The target is the translation initiation inhibitor YjgF from Acetobacter.

Target sequence: MTQKQQADRALVKQHTPHLKHITGGFVLSGITAPHIKGLDMAEQCRAALEQGVELLAKQGHALHDVTHILCTVADAENFPSCFPVFRQFFPSISPTMTLMWLKDAPSSQPKIIFELVVQEEMLEAQEEDYAF

Starting antibody Fv, numbered sequentially along each chain: VH: EVQLQESGPSLVKPSQTLSLTCSVTGDISSFDMSSWIRKFPGNKLEYMGYIFFGDLTYYHPSLKSRISITRDTSKNQHYLQLSSVTTEDTATYYCANFFEDYWGEGTLVTVSA VL: DIVLTQSPATLSVTPGDSVSLSCRASQSVSNYLHWYQQKSHESPRLLIKYASESVSGIPSRFSGSGSGTDFTLSINSVETEDFGMYFCQQERSVPYTFGGGTKLEIK

Here is the predicted structure of the unmutated complex.
């Protein structure tokens, strides 16, 4: 396997949704728009969060259960176009957020990548059927 | 519920820096954002820019060389600075909260010799 | 920049009339279009968000419709308190822009 093939495989895994269990909850990583060609920042942001909603639902959760978001941004100049999208998906109290900036990202890089953290200490007191 | 109030000088001389403060009270989200909007004579509105969580800023391209938006979260305050003002900067200045659901009362700033 | 064109510039009506205000975008803004009211000596007040979503505390006589490039604010049975300026705003792409406004005035 060439150095380029290893880098390409790592890039694909970085942008493929996956679940990681943690103490007291879970993390959904690699949440991006499923198809990025021809989509601007706002469109990729919406598609990624729609995918996040679907993945959370498979875990018995919704966006209001998310306690922390890591938002990795490859197109900082256009990031403001995401704010109406965030408002629609997080209409009131929002999770804490960490922003990471990627400089000089290739065009094959998604413009925005989400990691959604659900810390279930309070939810476990209310609902005992979550898998962890 | 959020309340916003602009404060600062009402008269600024050309070439000076306009400095305004937005004071925020009420239920403030950790997902905090403050916007600055101005209304020119003749009812033209301009979205000047904002500061977002993690001190990310956005500035209108026509203002980018002259504008600074900063905040002090310990005081629940956001600040607008606009340098090298001219009479074209005479306007009513508003701050607004996260997603512009609540606006301050606005403050008229006149730029005149 | 996305230009928002509001029409008519002035709309003269009698209280009790039903009216429609138009906002046309120079390119698609999807549903990222909001409506504000501004009365004399007051701050703008959000009336409708995302083209058609209601806002808490706004009378039900205000409604919005449209998507893409053509948007309408409807006021069913105008009341005397409704006279003033109405602005549309897009948040689809930066720079965010406002329309030039429609003045609603008593006939």
């Amino acid at each position: 396997m060439t150095q380029k093939q290893q880098a390409d495989r790592a890039l694909v895994k970085q942008h493929t949704p996956h679940l990681k269990h943690i103490t007291g909850g879970f993390v959904l990583s690699g949440i991006t728009a499923p198809h990025i060609k021809g989509l601007d920042m706002a469109e990729q942001c919406r598609a990624a969060l729609e995918q996040g909603v679907e993945l959370l639902a498979k875990q018995g959760h919704a966006l209001h259960d998310v306690t922390h978001i890591l938002c990795t941004v490859a197109d900082a100049e256009n990031f403001p176009s995401c704010f109406p999208v965030f408002r629609q998906f997080f209409p009131s109290i929002s999770p804490t957020m960490t922003l990471m900036w990627l400089k000089d990202a290739p065009s094959s890089q998604p413009k925005i990548i989400f990691e959604l953290v659900v810390q279930e200490e309070m939810l476990e007191a209310q609902e005992e059927d979550y898998a962890f | 519920e959020v309340q916003l109030q602009e404060s600062g000088p009402s008269l600024v001389k050309p070439s000076q820096t306009l400095s305004l403060t937005c004071s925020v009270t009420g239920d403030i989200s950790s997902f905090d954002m403050s916007s600055w909007i101005r209304k020119f004579p003749g009812n033209k509105l301009e979205y000047m820019g904002y500061i977002f969580f993690g001190d990310l800023t956005y500035y209108h391209p026509s203002l980018k060389s002259r504008i600074s938006i900063t905040r002090d979260t310990s005081k629940n305050q956001h600040y607008l600075q606009l340098s090298s003002v001219t009479t074209e900067d005479t306007a009513t200045y508003y701050c607004a909260n996260f997603f512009e659901d609540y606006w301050g009362e606005g403050t008229l700033v006149t730029v005149s010799a | 920049d996305i230009v928002l064109t509001q029409s008519p510039a002035t709309l003269s009506v009698t209280p009790g009339d039903s009216v429609s205000l138009s906002c046309r975008a120079s390119q698609s803004v999807s549903n990222y279009l909001h409506w504000y009211q501004q009365k004399s000596h007051e701050s703008p007040r959000l009336l409708i968000k995302y083209a058609s979503e209601s806002v808490s505390g706004i009378p039900s006589r205000f409604s919005g419709s449209g998507s893409g490039t053509d948007f309408t604010l409807s006021i069913n049975s105008v009341e005397t308190e409704d006279f003033g300026m109405y602005f549309c705003q897009q948040e689809r792409s930066v720079p965010y822009t406002f329309g030039g406004g429609t003045k609603l005035e008593i006939k």

All structures and outcomes here are computed rather than measured, with each substitution's effect inferred from a prediction of the interface.

Problem: How does the starting design respond to heavy-chain F99M with light-chain Y50S/Y96S?

Solution: The modelled interaction gets weaker, and no reliable pose emerges. Heavy-chain F99 had rested against target F86 and R87, while light-chain Y50 and Y96 hydrogen-bonded to the backbone of target P84 and P80, respectively. Stripping these rings from one helical stretch probably costs too much, though their individual shares are unknown.

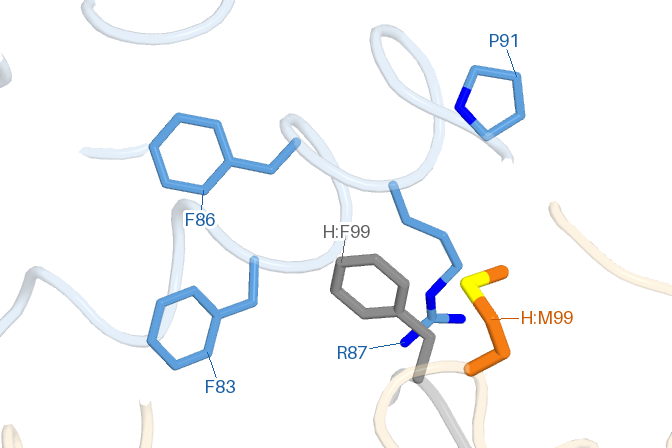
Heavy-chain F99M, laid onto the earlier pose near target F83, F86 and R87, with the old side chain gray, the new one orange and target residues blue. These views use one predicted model apiece and draw its polar contacts as dashes; the description keeps to bonds found in a majority of the models.

Problem: What follows from heavy-chain S30A with light-chain Y32E/E53M?

Solution: The design underperforms badly in silico, and its placement is uncertain. Heavy-chain S30 and light-chain E53 only grazed the target, whereas light-chain Y32 hydrogen-bonded to target R46 and covered P84 and V85. Glutamate might pair with arginine but cannot replace a ring's flat surface, making Y32E the likeliest cause.

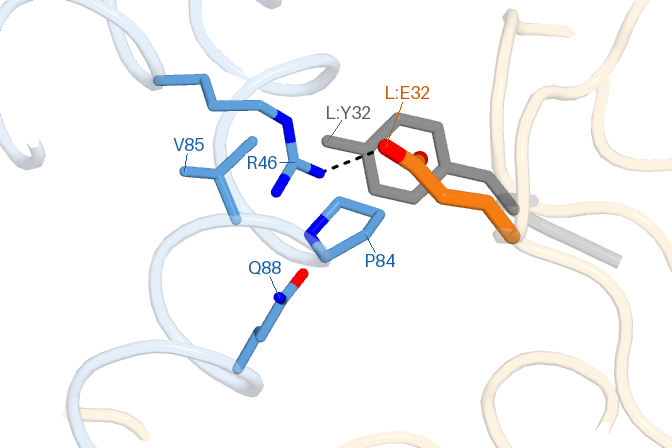
Light-chain Y32E beside target R46, P84 and V85.

Problem: How does heavy-chain F31W/F52W with light-chain Y50Q compare with the start?

Solution: The predicted interaction weakens, with no dependable pose. Heavy-chain F31 had touched target F86 and M97, and heavy-chain F52 sat among target F79, F83 and L99. Either tryptophan could crowd its site, and glutamine removes the light-chain ring lying on target P84 and Q88. This design cannot separate those possibilities.

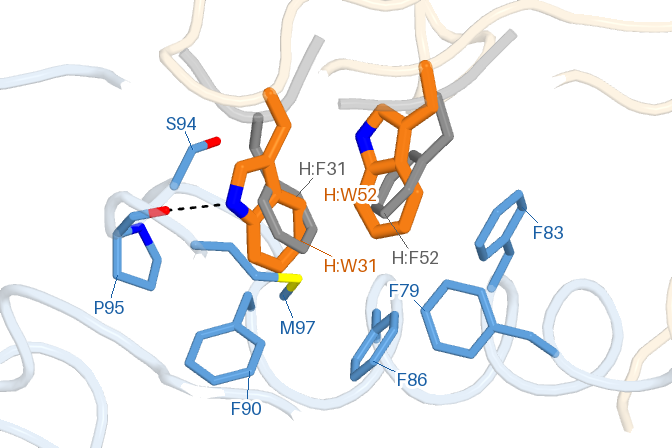
Heavy-chain F31W/F52W among target F79, F83, F86 and M97.

Problem: What does heavy-chain F31W do alongside light-chain Y50F/E91D?

Solution: This combination outperforms the start in silico and becomes the incumbent. Heavy-chain W31, in CDR-H1, keeps target F86 and M97, reaches I69, F90 and P95, and hydrogen-bonds to the P95 backbone. The indole appears to suit this broad hydrophobic patch. Light-chain F50 gives up the hydrogen bond to target P84 but lies against P84, R87 and Q88, while light-chain D91 preserves the salt bridge to R87. The tryptophan is a plausible contributor, but the credit belongs to the set.

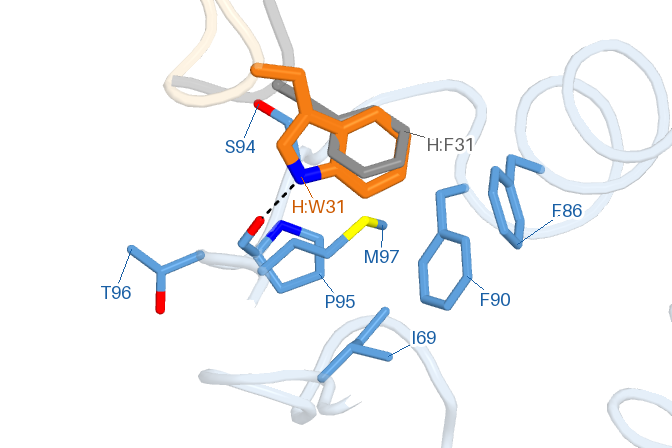
Heavy-chain F31W among target I69, F86, F90, P95 and M97.

Problem: What is the effect of light-chain F50M alone, in CDR-L2?

Solution: The modelled interaction gets weaker. Phenylalanine spanned target P84, R87 and Q88, but methionine retains only Q88. Hydrophobicity alone seems insufficient here, where a flat ring can cover more of the helix than a flexible chain.

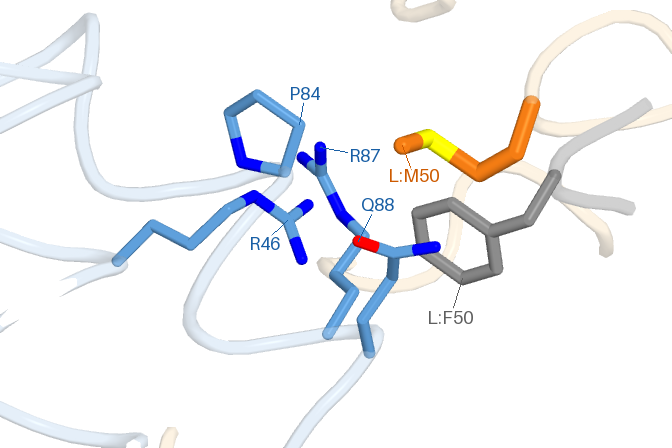
Light-chain F50M near target P84, R87 and Q88.

Problem: How does the incumbent respond to light-chain N31D, in CDR-L1?

Solution: The modelled interaction gets stronger, and the substitution is kept. Asparagine merely brushed target Q88, whereas aspartate hydrogen-bonds to it and forms a salt bridge with target R46. Because the side chains are nearly the same size, the gain probably comes from placing negative charge beside the arginine.

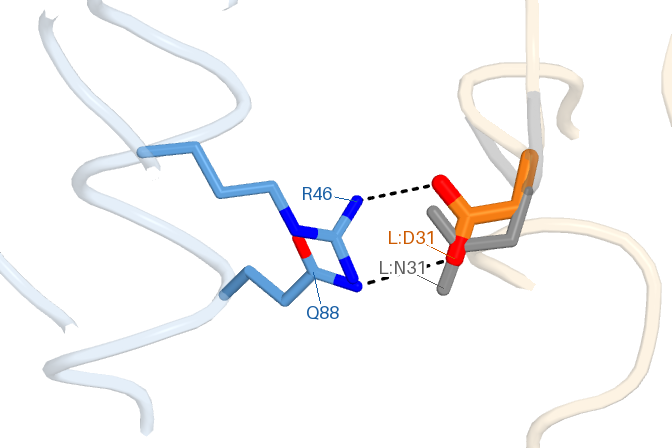
Light-chain N31D beside target R46 and Q88.

Problem: What happens with heavy-chain Y58F and light-chain D91Y?

Solution: The design falls far below the incumbent in silico and has no trustworthy pose. Heavy-chain Y58 had no consistent target contact in the incumbent, but light-chain D91, in CDR-L3, touched target P84 and paired with R87. Replacing that small acid with a bulky neutral ring is the more likely problem.

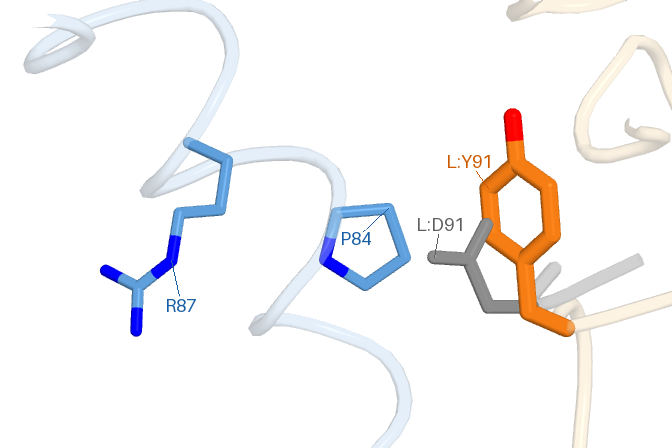
Light-chain D91Y near target P84 and R87.

Problem: How does heavy-chain S29H with light-chain R92N fare?

Solution: The predicted interaction becomes much weaker. Light-chain R92 formed salt bridges with target D40 and E43, whereas the short, neutral asparagine only skims S81. Heavy-chain H29 loses serine's hydrogen bond to target S94 and just grazes S92 and I93. Both losses may matter, particularly that of the charge facing the acidic pair.

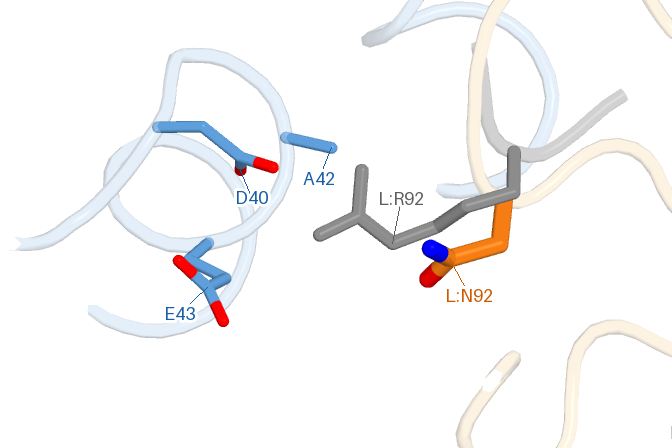
Light-chain R92N near target D40, A42 and E43.

Problem: What comes of heavy-chain L56I/F98L, in CDR-H2 and CDR-H3?

Solution: The pair outperforms the incumbent in silico and is carried forward. Heavy-chain I56 keeps leucine's contacts with target F79 and W101 and adds P80 and L99, suggesting that its branching fits this hydrophobic patch. Heavy-chain L98 no longer leans on target R87 but retains a backbone hydrogen bond to it. Heavy-chain E100 loses its salt bridge to R87, so that pairing appears dispensable. Neither substitution is tested alone.

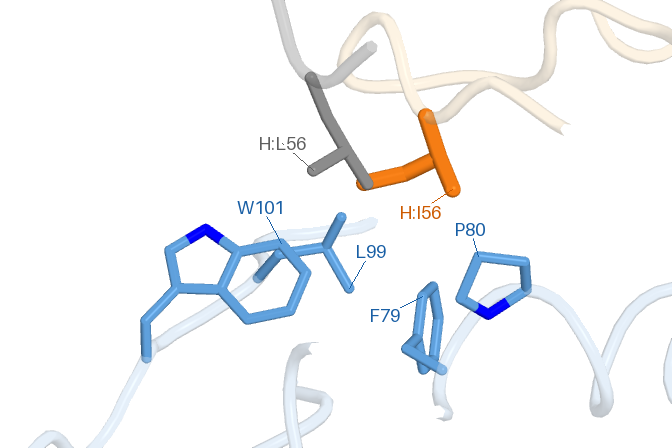
Heavy-chain L56I among target F79, P80, L99 and W101.

Problem: What does heavy-chain E100H with light-chain Y96I do?

Solution: It underperforms by a wide margin in silico. Heavy-chain E100 only brushed target P91, and light-chain Y96 lightly touched target P80, S81, F83 and P84. Neither replacement makes a lasting contact. Such faint contacts do not explain so large a drop, though the original residues may help support the binding loops.

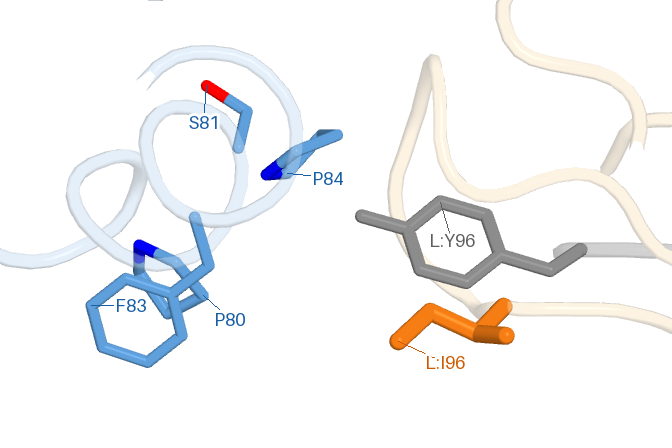
Light-chain Y96I near target P80, S81, F83 and P84.

Problem: How does heavy-chain Y50E, in CDR-H2, compare with the incumbent?

Solution: The modelled interaction weakens. Glutamate still touches target F83 but loses tyrosine's hydrogen bond to the P80 backbone, and heavy-chain F99 also slips off F83. A charged group probably sits poorly against this nonpolar surface, and contacts gained elsewhere do not compensate.

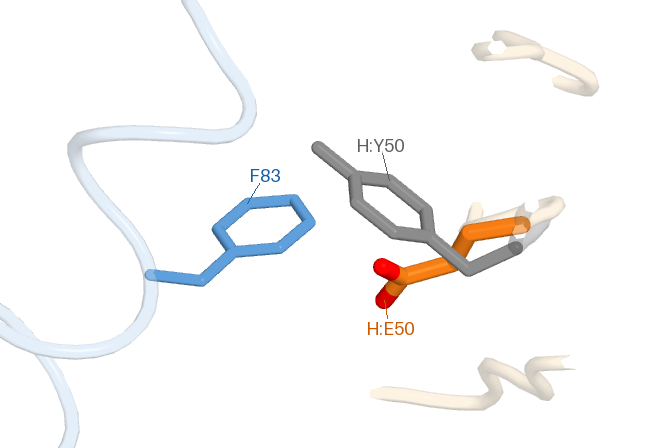
Heavy-chain Y50E beside target F83, with the old binder laid onto the new pose.

Problem: What about heavy-chain S30D/Y50F?

Solution: The design performs about the same in silico, and the incumbent stays. Heavy-chain F50 lies against target P80 and F83 without tyrosine's hydrogen bond. Heavy-chain D30 loses a backbone hydrogen bond to target S94 and only grazes S94 and T96. Unless the substitutions offset each other, the ring at heavy-chain position 50 matters more than its hydroxyl.

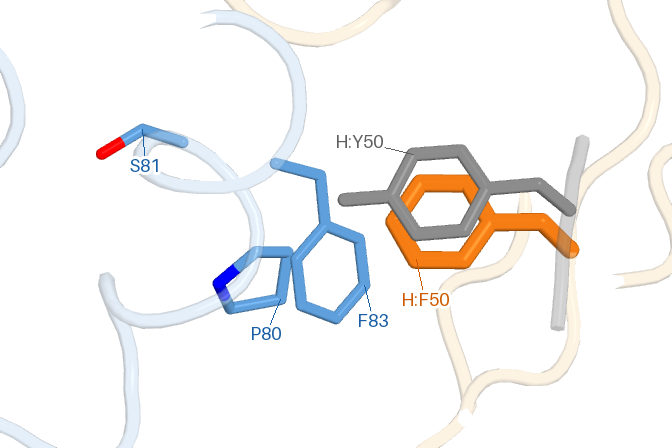
Heavy-chain Y50F near target P80, S81 and F83.

Problem: What is the outcome of heavy-chain I56V/F99D?

Solution: The predicted interaction is far weaker, and no convincing pose remains. Valine shortens the side chain that reached target F79, P80, L99 and W101. Aspartate removes the ring lying on target F83, F86 and R87. Although it could attract the arginine, it would put charge beside the phenylalanines, which may be the larger cost.

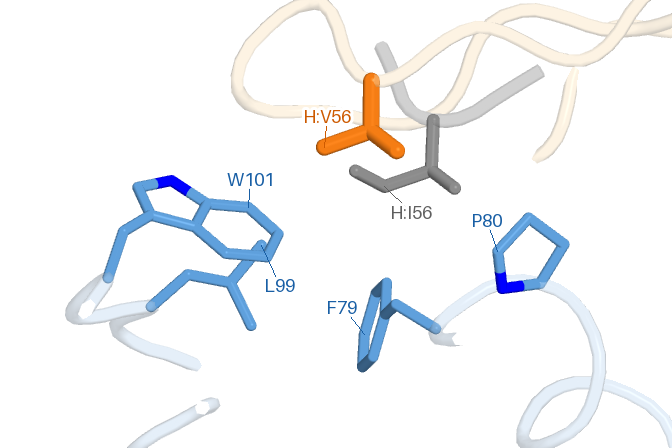
Heavy-chain I56V among target F79, P80, L99 and W101.

Problem: How does heavy-chain F99L, in CDR-H3, fare by itself?

Solution: It underperforms the incumbent in silico. Leucine keeps target F83 and R87 but no longer reaches F86, which heavy-chain F52 also loses. A smaller aliphatic group probably offers less than an aromatic face to the neighbouring phenylalanine and arginine.

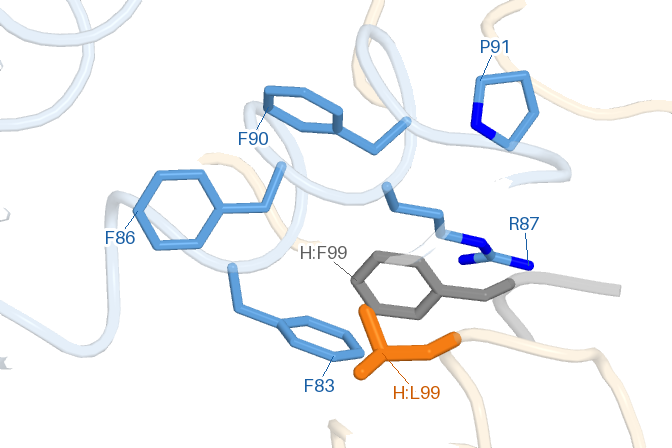
Heavy-chain F99L near target F83, F86 and R87.

Problem: What follows from heavy-chain F99W with light-chain P95S?

Solution: The modelled interaction gets stronger, making this the new incumbent. Heavy-chain W99 lies against target F83 and R87 and adds a backbone hydrogen bond to R87. Like leucine, it gives up F86, so aromatic surface may matter more than that particular contact. Light-chain D31 also regains its hydrogen bond to target Q88, lost with heavy-chain L56I/F98L. Light-chain position 95 has no regular target contact before or after, but serine could contribute by changing the loop's shape.

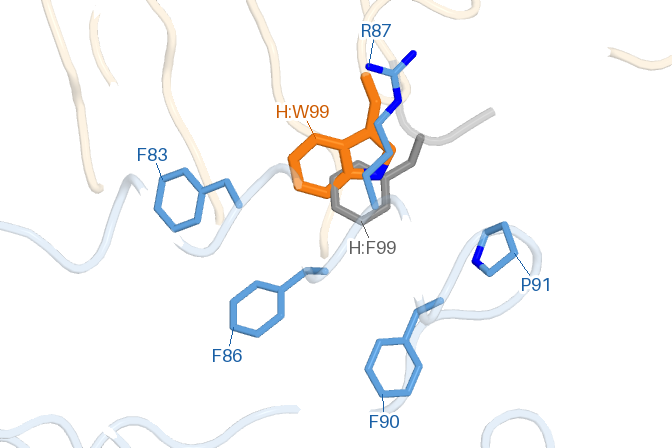
Heavy-chain F99W near target F83, F86 and R87.

Problem: How does the incumbent respond to light-chain F50I/D91E?

Solution: The computed interaction weakens sharply. Light-chain E91 keeps aspartate's contact with target P84 and salt bridge to R87. Light-chain I50, however, only skims target P84 and Q88, where phenylalanine had covered R87 and Q88, and light-chain D31 and Y32 lose their hydrogen bonds to Q88. Given the earlier methionine result, the missing ring is the likelier cause, although the longer acid may contribute.

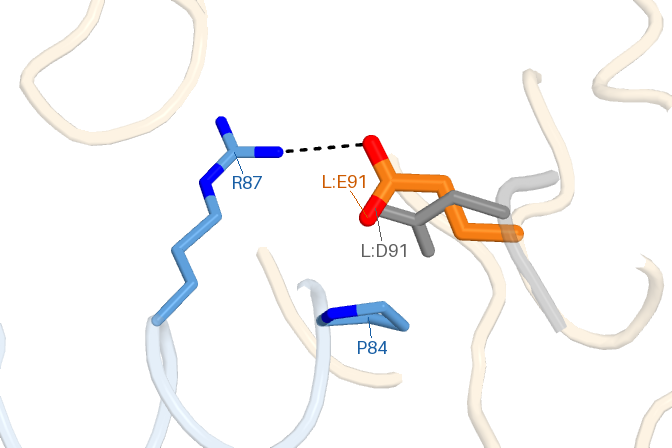
Light-chain D91E beside target P84 and R87.

The best design overall carries heavy-chain F31W/L56I/F98L/F99W and light-chain N31D/Y50F/E91D/P95S. It far outperforms the start in silico, with a confidently predicted interface.

Its sequence: VH: EVQLQESGPSLVKPSQTLSLTCSVTGDISSWDMSSWIRKFPGNKLEYMGYIFFGDITYYHPSLKSRISITRDTSKNQHYLQLSSVTTEDTATYYCANLWEDYWGEGTLVTVSA VL: DIVLTQSPATLSVTPGDSVSLSCRASQSVSDYLHWYQQKSHESPRLLIKFASESVSGIPSRFSGSGSGTDFTLSINSVETEDFGMYFCQQDRSVSYTFGGGTKLEIK

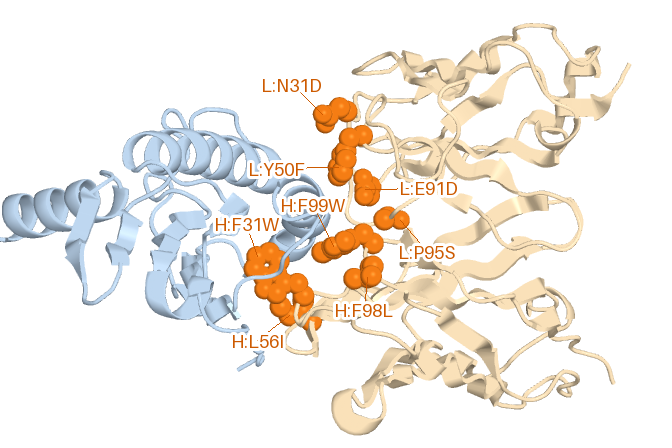
The whole final complex, with the target pale blue, the binder pale orange and side chains that differ from the start as orange spheres.

The predictions favor aromatic coverage of the target's helical stretch from F79 to Q88. That means tryptophan or phenylalanine at heavy-chain 99, rings at heavy-chain 50 and 52 against target F83, phenylalanine at light-chain 50 over target R87 and Q88, and tyrosine at light-chain 32 over target P84 and V85. On the adjoining hydrophobic surface, they favor designs with heavy-chain W31 among target I69, F86, F90, P95 and M97, and heavy-chain I56 against target F79 and W101.

They also favor complementary charges on the light chain: D31 for target R46, an acid at 91 for target R87, and R92 for target D40 and E43. The changes to avoid, by these predictions, are non-aromatic residues at light-chain 50 or heavy-chain 99 and an acid at heavy-chain 50. Removing the charges at light-chain 91 or 92, or the tyrosines at light-chain 32 or 96, also looks risky, though those changes appear only in combination with others.